A tyrosine on a helix of Mini-ribonuclease 3, from Bacillota, stood out at the site targeted here, offering both an aromatic face for packing and a hydroxyl for hydrogen bonding. Across this site lay a 66-residue minibinder of two helices. Binding was never measured, and every structure and outcome described here came from computational prediction.

Target sequence: MADYLAVSMADDDIKNISALGLAHVGDAVYELMVRTWLCASGRATAKGLHKAAITYVSAPAQARGVQKLLPVLTEEEHAVFRRGRNTRVNSVPRNATLEEYHASTGFETLFGYLWLKNRADRLNELFEIIIGPPTRPTEV

Starting binder: NLEEEEERLLYELTELTKALNAYKRDRRLAIANGDEKEIKKYEEAFVKGMRMFNEAMRKYEELEAQ

A model of the two together, with the target as the first chain:
């Protein structure tokens, strides 16, 4: 029986998944982790669910999460993030809001990649950094 | 009533979060289809939605500071 909660794709197979395909997976993975954390931490009240959505799940929140992760990503993880972030970037000058959009896409691409590589310990490490307190002044 | 205003702002922010996430996903589909007009449409929708989100978030943060 296949174990869809612990998939471990070979490098040759995962290379066939587009950055946007990885982001599609990562969107679900990250939201599952947030919702799981809310239940496990006793924050699954109506108000808690709303605050978590705006604090962690929204594209601006994911962009802020990226800023917490950048200092600790490996080179492999940076490359995956950049691949997702850079998908269909316009050549004309962009506003800051679209930069958040692209950072959010890179964030989800990274989570999808780690999930399909069965790197659950790493996903948990990164998630703990996201939900923890600010770690550096530059995150302001 | 401060509690009622807080609940209204949280609901608004939650709905904007859903809409912004939907625009993001719709843009991904537009890219897969090669539809440049739709890509632009959802980029513009995202920008507009973010202005509304940021204004609602500002009000919410001011309320929380009381």

That tyrosine, Tyr101, was surrounded by the binder's Lys24 and Arg27 from helix 1 and Phe46 from helix 2. Nearby, the target's Asp27 and Glu108 formed salt bridges with basic side chains on helix 1. Farther along, target Ile54 was covered by binder Leu13, Phe53, Met57 and Tyr60. Each mutant was made from the running best and compared with it.

## Thr14 to Tyr

Changing Thr14 to Tyr in helix 1 gave a mutant that scored far above the starting design and became the running best. Threonine had touched and hydrogen bonded to target His50. Tyrosine gave up the bond but lay against target Leu49, His50 and Ala53, while binder Tyr11 also reached His50. Broader coverage of this helix probably outweighed the lost bond.

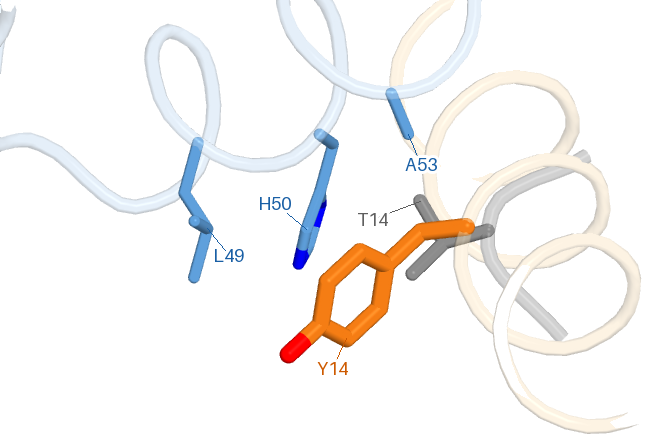
Thr14 to Tyr, with the old side chain in gray, the new one in orange, and target Leu49, His50 and Ala53 in blue. Dashes in these pictures mark polar contacts in a single prediction; the text counts only contacts that most of the models share.

## Phe46 to Ile

The substitution of Phe46 to Ile in helix 2 scored far below the running best. Phenylalanine had rested on target Thr97 and Tyr101; with isoleucine, the binder could not be placed reliably. A shorter, branched side chain apparently could not replace the flat ring, although both are hydrophobic.

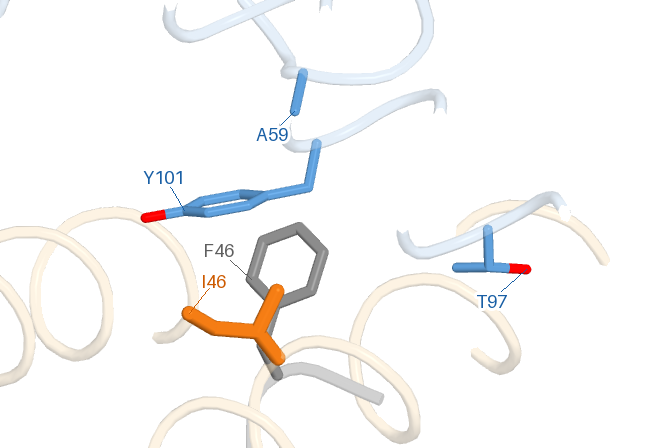
Phe46 to Ile, beside target Ala59, Thr97 and Tyr101.

## Phe53 to Val

With Phe53 to Val, also in helix 2, the design fell far below the running best. The ring had covered target Ile54 and Ser58, and the mutant yielded no dependable model of the complex. Valine was probably too short to span the gap to these residues.

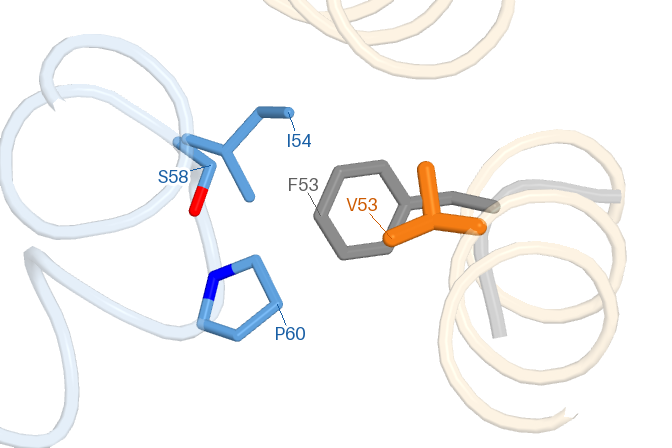
Phe53 to Val, near target Ile54, Ser58 and Pro60.

## Leu10 to Gln

Leu10 to Gln, in helix 1, scored far below the running best. Leucine had leaned on target Lys47, whereas glutamine met target Ile54. Binder Glu6 lost its salt bridge to Lys47, and binder Phe53 lost contact with Ile54. The polar amide may have disturbed the nonpolar cluster around that isoleucine.

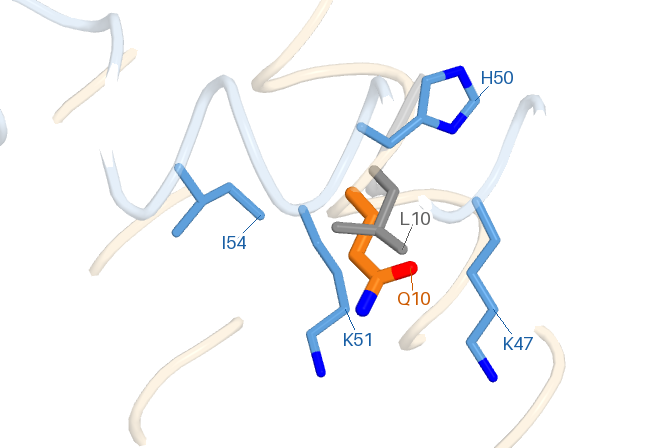
Leu10 to Gln, with target Lys47, His50, Lys51 and Ile54.

## Leu63 to Val

Near the end of helix 2, Leu63 to Val scored about level with the running best and was not kept. Neither side chain touched the target consistently. Binder Glu6 and Leu10 let go of target Lys47 as Leu10 met target His50, suggesting that the Lys47 contacts were dispensable.

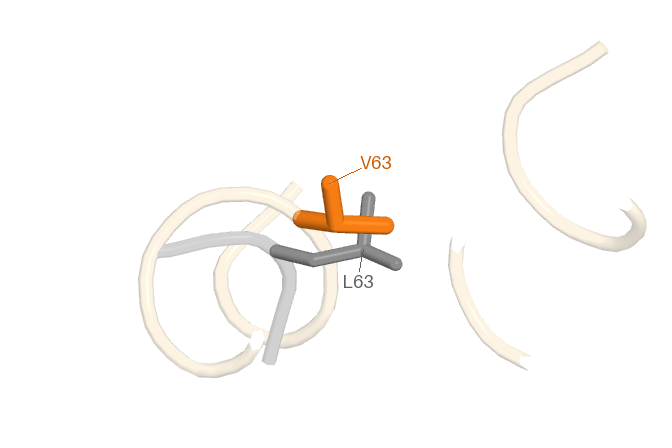
Leu63 to Val, with no target residue close enough to be drawn.

## Tyr14 to Asn

The mutant carrying Tyr14 to Asn scored below the running best. Asparagine still touched target His50 but no longer reached Leu49 or Ala53, and binder Tyr11 and Thr17 also lost packing. Like the earlier threonine, this small polar residue seemed to cover too little of the target helix.

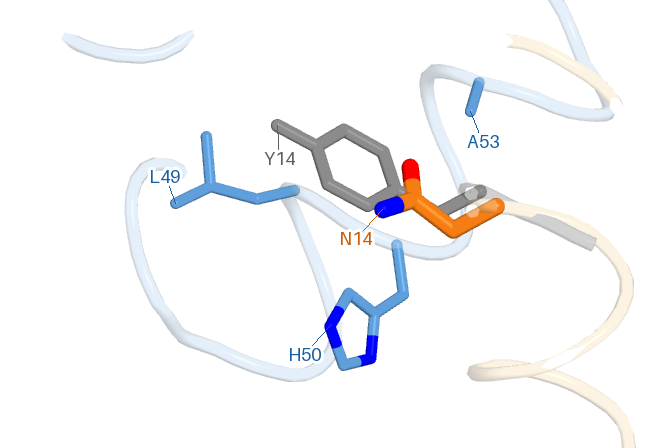
Tyr14 to Asn, beside target Leu49, His50 and Ala53.

## Ile39 to Lys

Changing Ile39 to Lys in helix 2 put the design below the running best. Both side chains only grazed target Arg88, but in the mutant that arginine lost its packing with binder Ile31 and its salt bridge with binder Glu36. The added positive charge may have repelled it.

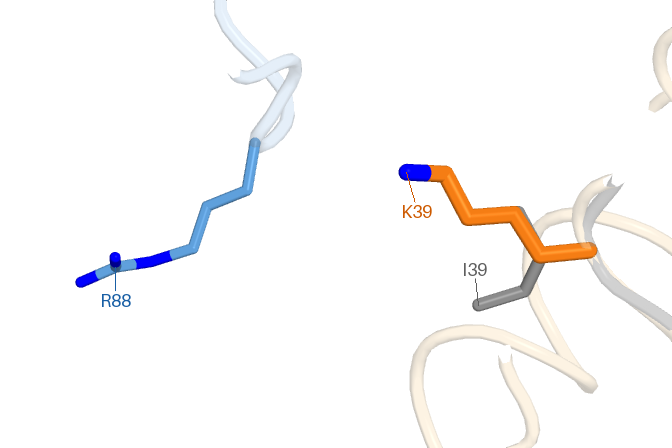
Ile39 to Lys, next to target Arg88.

## Phe46 to Trp

Phe46 to Trp scored above the running best and was carried forward. The indole preserved the contacts with target Thr97 and Tyr101 and extended to Ala59. Together with the isoleucine mutant, this suggested that the surface suited a broad aromatic side chain and had room for a double ring.

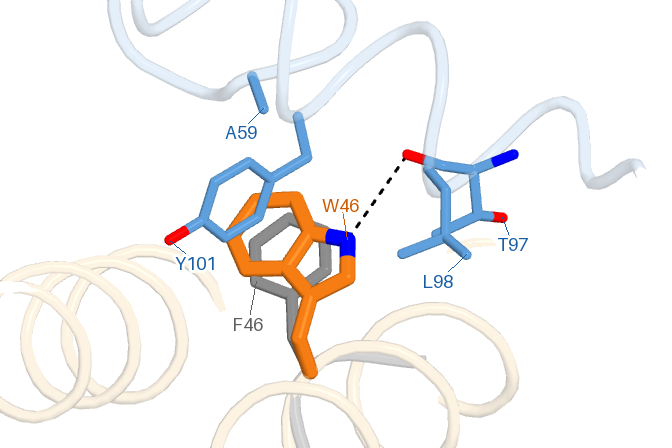
Phe46 to Trp, among target Ala59, Thr97, Leu98 and Tyr101.

## Arg27 to Tyr

In helix 1, Arg27 to Tyr scored below the running best. Arginine had both lain against target Tyr101 and hydrogen bonded to it. The new ring kept only the packing, so the missing bond was a plausible cause of the decline.

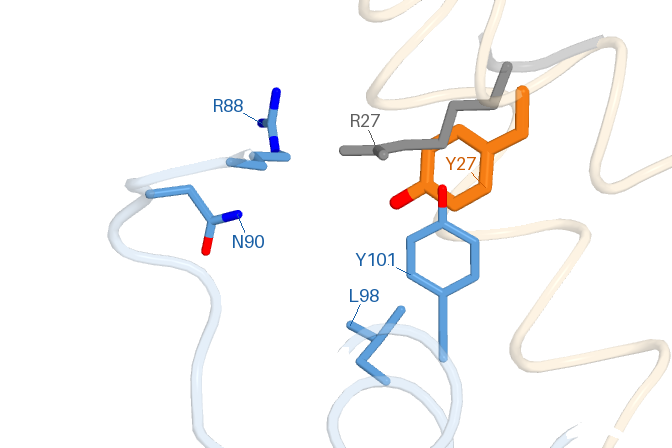
Arg27 to Tyr, near target Arg88, Asn90, Leu98 and Tyr101.

## Glu43 to Leu

The helix 2 substitution Glu43 to Leu scored above the running best and was retained. Glutamate had only brushed target Asn90 and Leu98, whereas leucine settled against Val92, Leu98 and Tyr101. This largely nonpolar patch probably suited a hydrocarbon better than a carboxylate, which is costly to remove from water. Binder Ile39 also gained packing with target Arg88, although binder Arg27 now sat near that like charge.

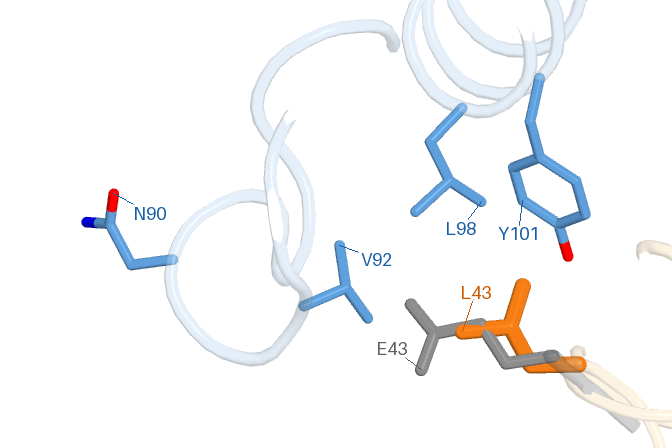
Glu43 to Leu, with target Asn90, Val92, Leu98 and Tyr101.

## Lys24 to Gly

Lys24 to Gly, in helix 1, scored below the running best. Lysine had laid its carbon chain along target Tyr101, hydrogen bonded to Ser104 and formed a salt bridge with Glu108. Glycine retained only a faint contact with Tyr101. Those losses probably explained the result, and glycine may also have loosened the helix.

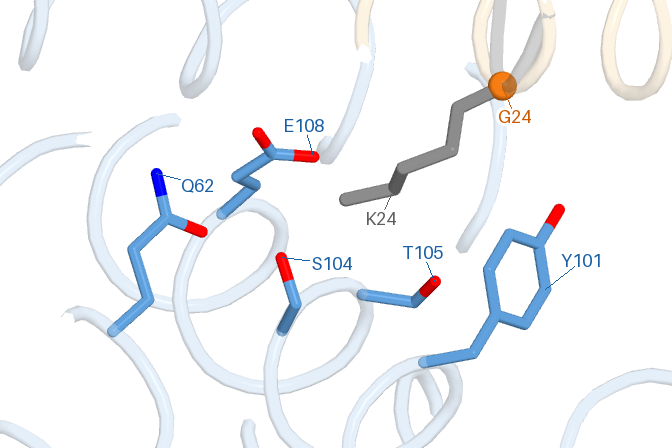
Lys24 to Gly, facing target Tyr101, Ser104, Thr105 and Glu108.

## Val47 to Lys

Changing the binder's Val47 to Lys in helix 2 left the design roughly even with the running best, so valine stayed. Lysine rested on target Leu98, which valine had scarcely reached, and binder Arg28 gained a salt bridge to target Asp27. These additions brought no evident advantage.

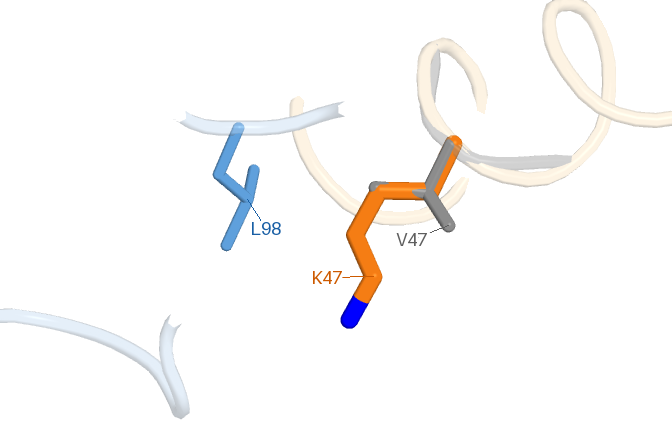
Val47 to Lys, beside target Leu98.

## Leu13 to Phe

With Leu13 to Phe in helix 1, the mutant scored below the running best. Either side chain contacted target Ile54, but the neighboring binder Tyr14 now lost its hold on target Leu49 and Ala53, and binder Ile39 left target Arg88. The bulkier ring may have shifted how the binder sat.

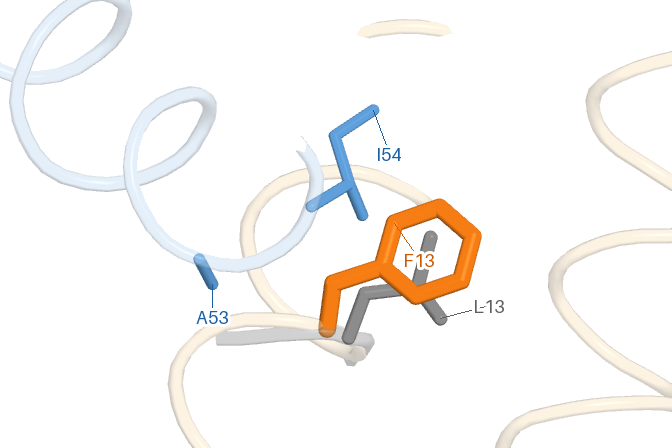
Leu13 to Phe, near target Ala53 and Ile54.

## Thr17 to Val, Arg27 to His and Arg28 to His

Made together in helix 1, Thr17 to Val, Arg27 to His and Arg28 to His scored above the running best, and all were carried forward. Valine kept threonine's contacts with target Ala53 and Ser58 but not Val57. Binder His27 preserved the hydrogen bond to target Tyr101 and packed against it, without arginine's positive charge near target Arg88. Binder His28 stayed on target Leu20 and met Thr105, giving up Ala23 and the salt bridge to Glu108.

Elsewhere, binder Asn21 gained a hydrogen bond to target Asp27 and binder Leu10 reached target His50 and Ile54, while contacts with Arg88 fell away. Relief of charge repulsion may have helped, but no single substitution could be credited.

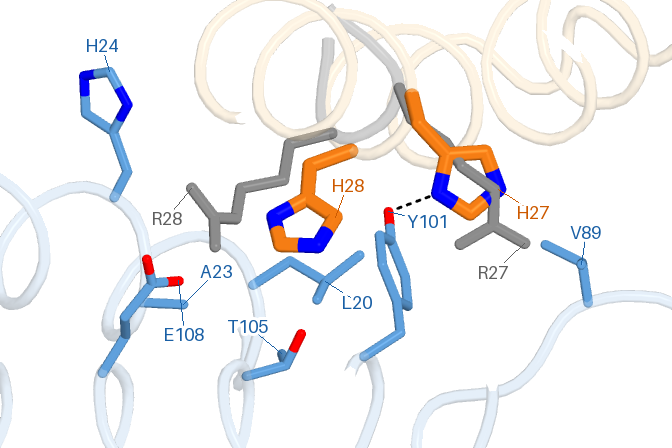
Arg27 to His and Arg28 to His, among target Leu20, Ala23, Tyr101, Thr105 and Glu108.

## Glu7 to Ile

Early in helix 1, Glu7 to Ile scored far below the running best. Glutamate had only skimmed target Lys47, and isoleucine made no lasting contact. Well away from the substitution, binder Arg25 lost its packing against target Asp27 and its salt bridge to Glu108. The local contacts did not explain so large a drop.

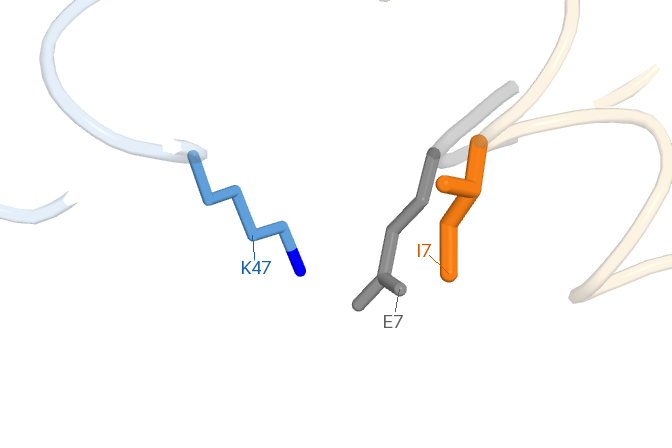
Glu7 to Ile, next to target Lys47.

## Glu6 to Gln, Lys24 to Tyr and Val47 to Leu

A mutant combining Glu6 to Gln, Lys24 to Tyr and Val47 to Leu scored far below the running best. Binder position 6 had no stable target contact in either form, and binder Leu47 sat more fully on target Leu98 than valine had. Binder Tyr24 touched target Tyr101 and hydrogen bonded to Thr105 and Glu108, but could not reproduce lysine's salt bridge. Binder Arg25 also lost its bridge to Glu108, and binder Asn21 its bond to target Asp27. Leaving Glu108 without these positive partners was a plausible cause, although the substitutions were not tested separately.

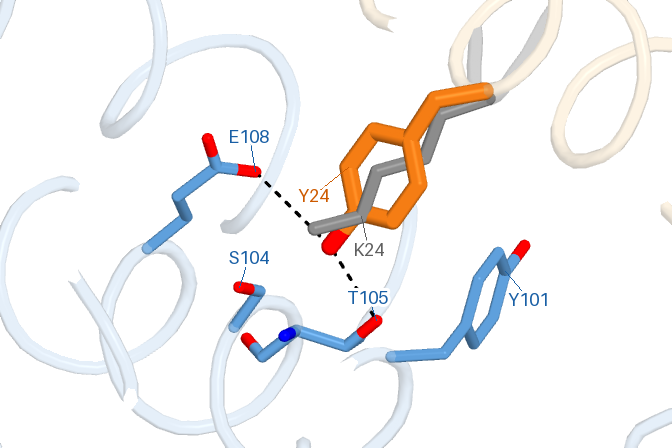
Lys24 to Tyr, facing target Tyr101, Ser104, Thr105 and Glu108.

## Leu43 to Phe

Leu43 to Phe placed the design below the running best. By this stage leucine was only lightly touching target Val89, Leu98 and Tyr101. Phenylalanine pressed against target Asn90 and Leu98, but binder Arg25 lost its packing with target Asp27 and its bridge to Glu108. The larger side chain may have gained local contact at the expense of the wider fit.

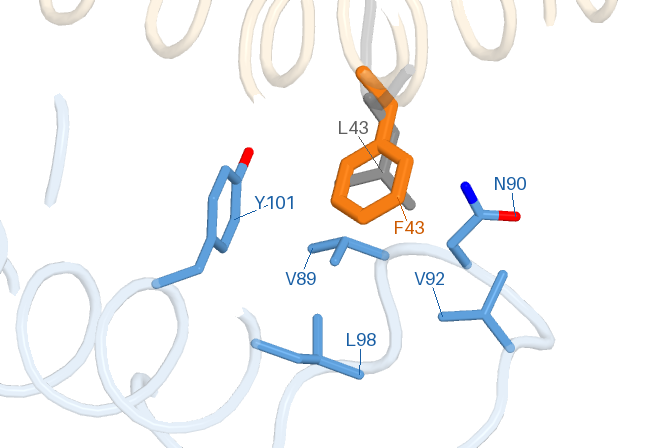
Leu43 to Phe, among target Val89, Asn90, Val92, Leu98 and Tyr101.

## His27 to Gln

The substitution His27 to Gln scored below the running best. Glutamine maintained the hydrogen bond to target Tyr101 but lost histidine's packing against it, the reverse of the earlier tyrosine mutant. This position therefore seemed to benefit from both interactions, although binder Arg25 again lost its bridge to target Glu108, which may have contributed.

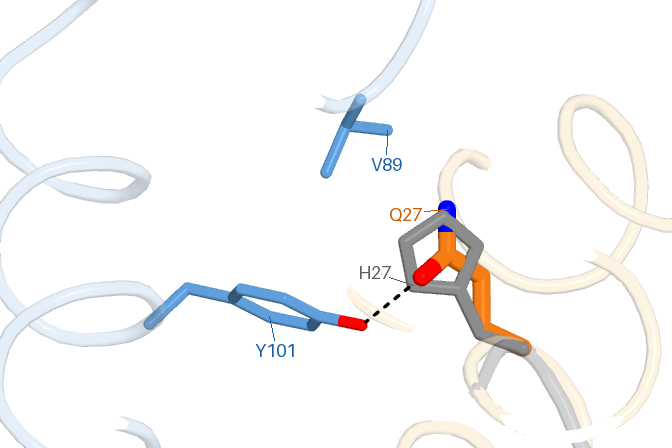
His27 to Gln, beside target Val89 and Tyr101.

## The resulting design

The best design overall carried Thr14 to Tyr, Thr17 to Val, Arg27 to His, Arg28 to His, Glu43 to Leu and Phe46 to Trp. It scored far above the starting binder, and its interface was predicted with confidence.

Final binder: NLEEEEERLLYELYELVKALNAYKRDHHLAIANGDEKEIKKYLEAWVKGMRMFNEAMRKYEELEAQ

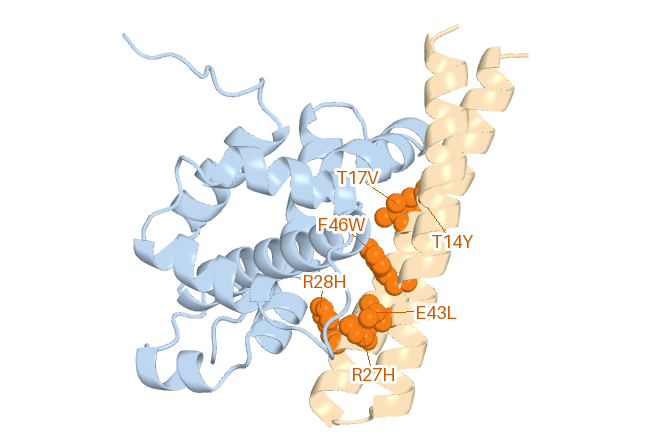
The whole final complex, with the target in pale blue, the binder in pale orange and the side chains that differ from the start as orange spheres.

Around target Tyr101, the predictions favored a large aromatic at binder position 46, with tryptophan the best of those tried, and a medium nonpolar side chain at 43. At binder position 27 they favored a residue able both to pack and to hydrogen bond, as histidine did. The target's acidic Asp27 and Glu108 appeared to suit the binder's positive Lys24 and Arg25, although Arg25 itself was never varied. Along the target helix bearing His50 and Ile54, the preferred binder residues were aromatics at 14 and 53 and leucines at 10 and 13.

The predictions disfavored shrinking the binder's rings at 14, 46 or 53, enlarging its leucines at 13 or 43 to phenylalanine, placing a polar amide at 10, or adding positive charge near target Arg88. They also favored keeping binder Glu7 over isoleucine, for reasons the contacts left unclear.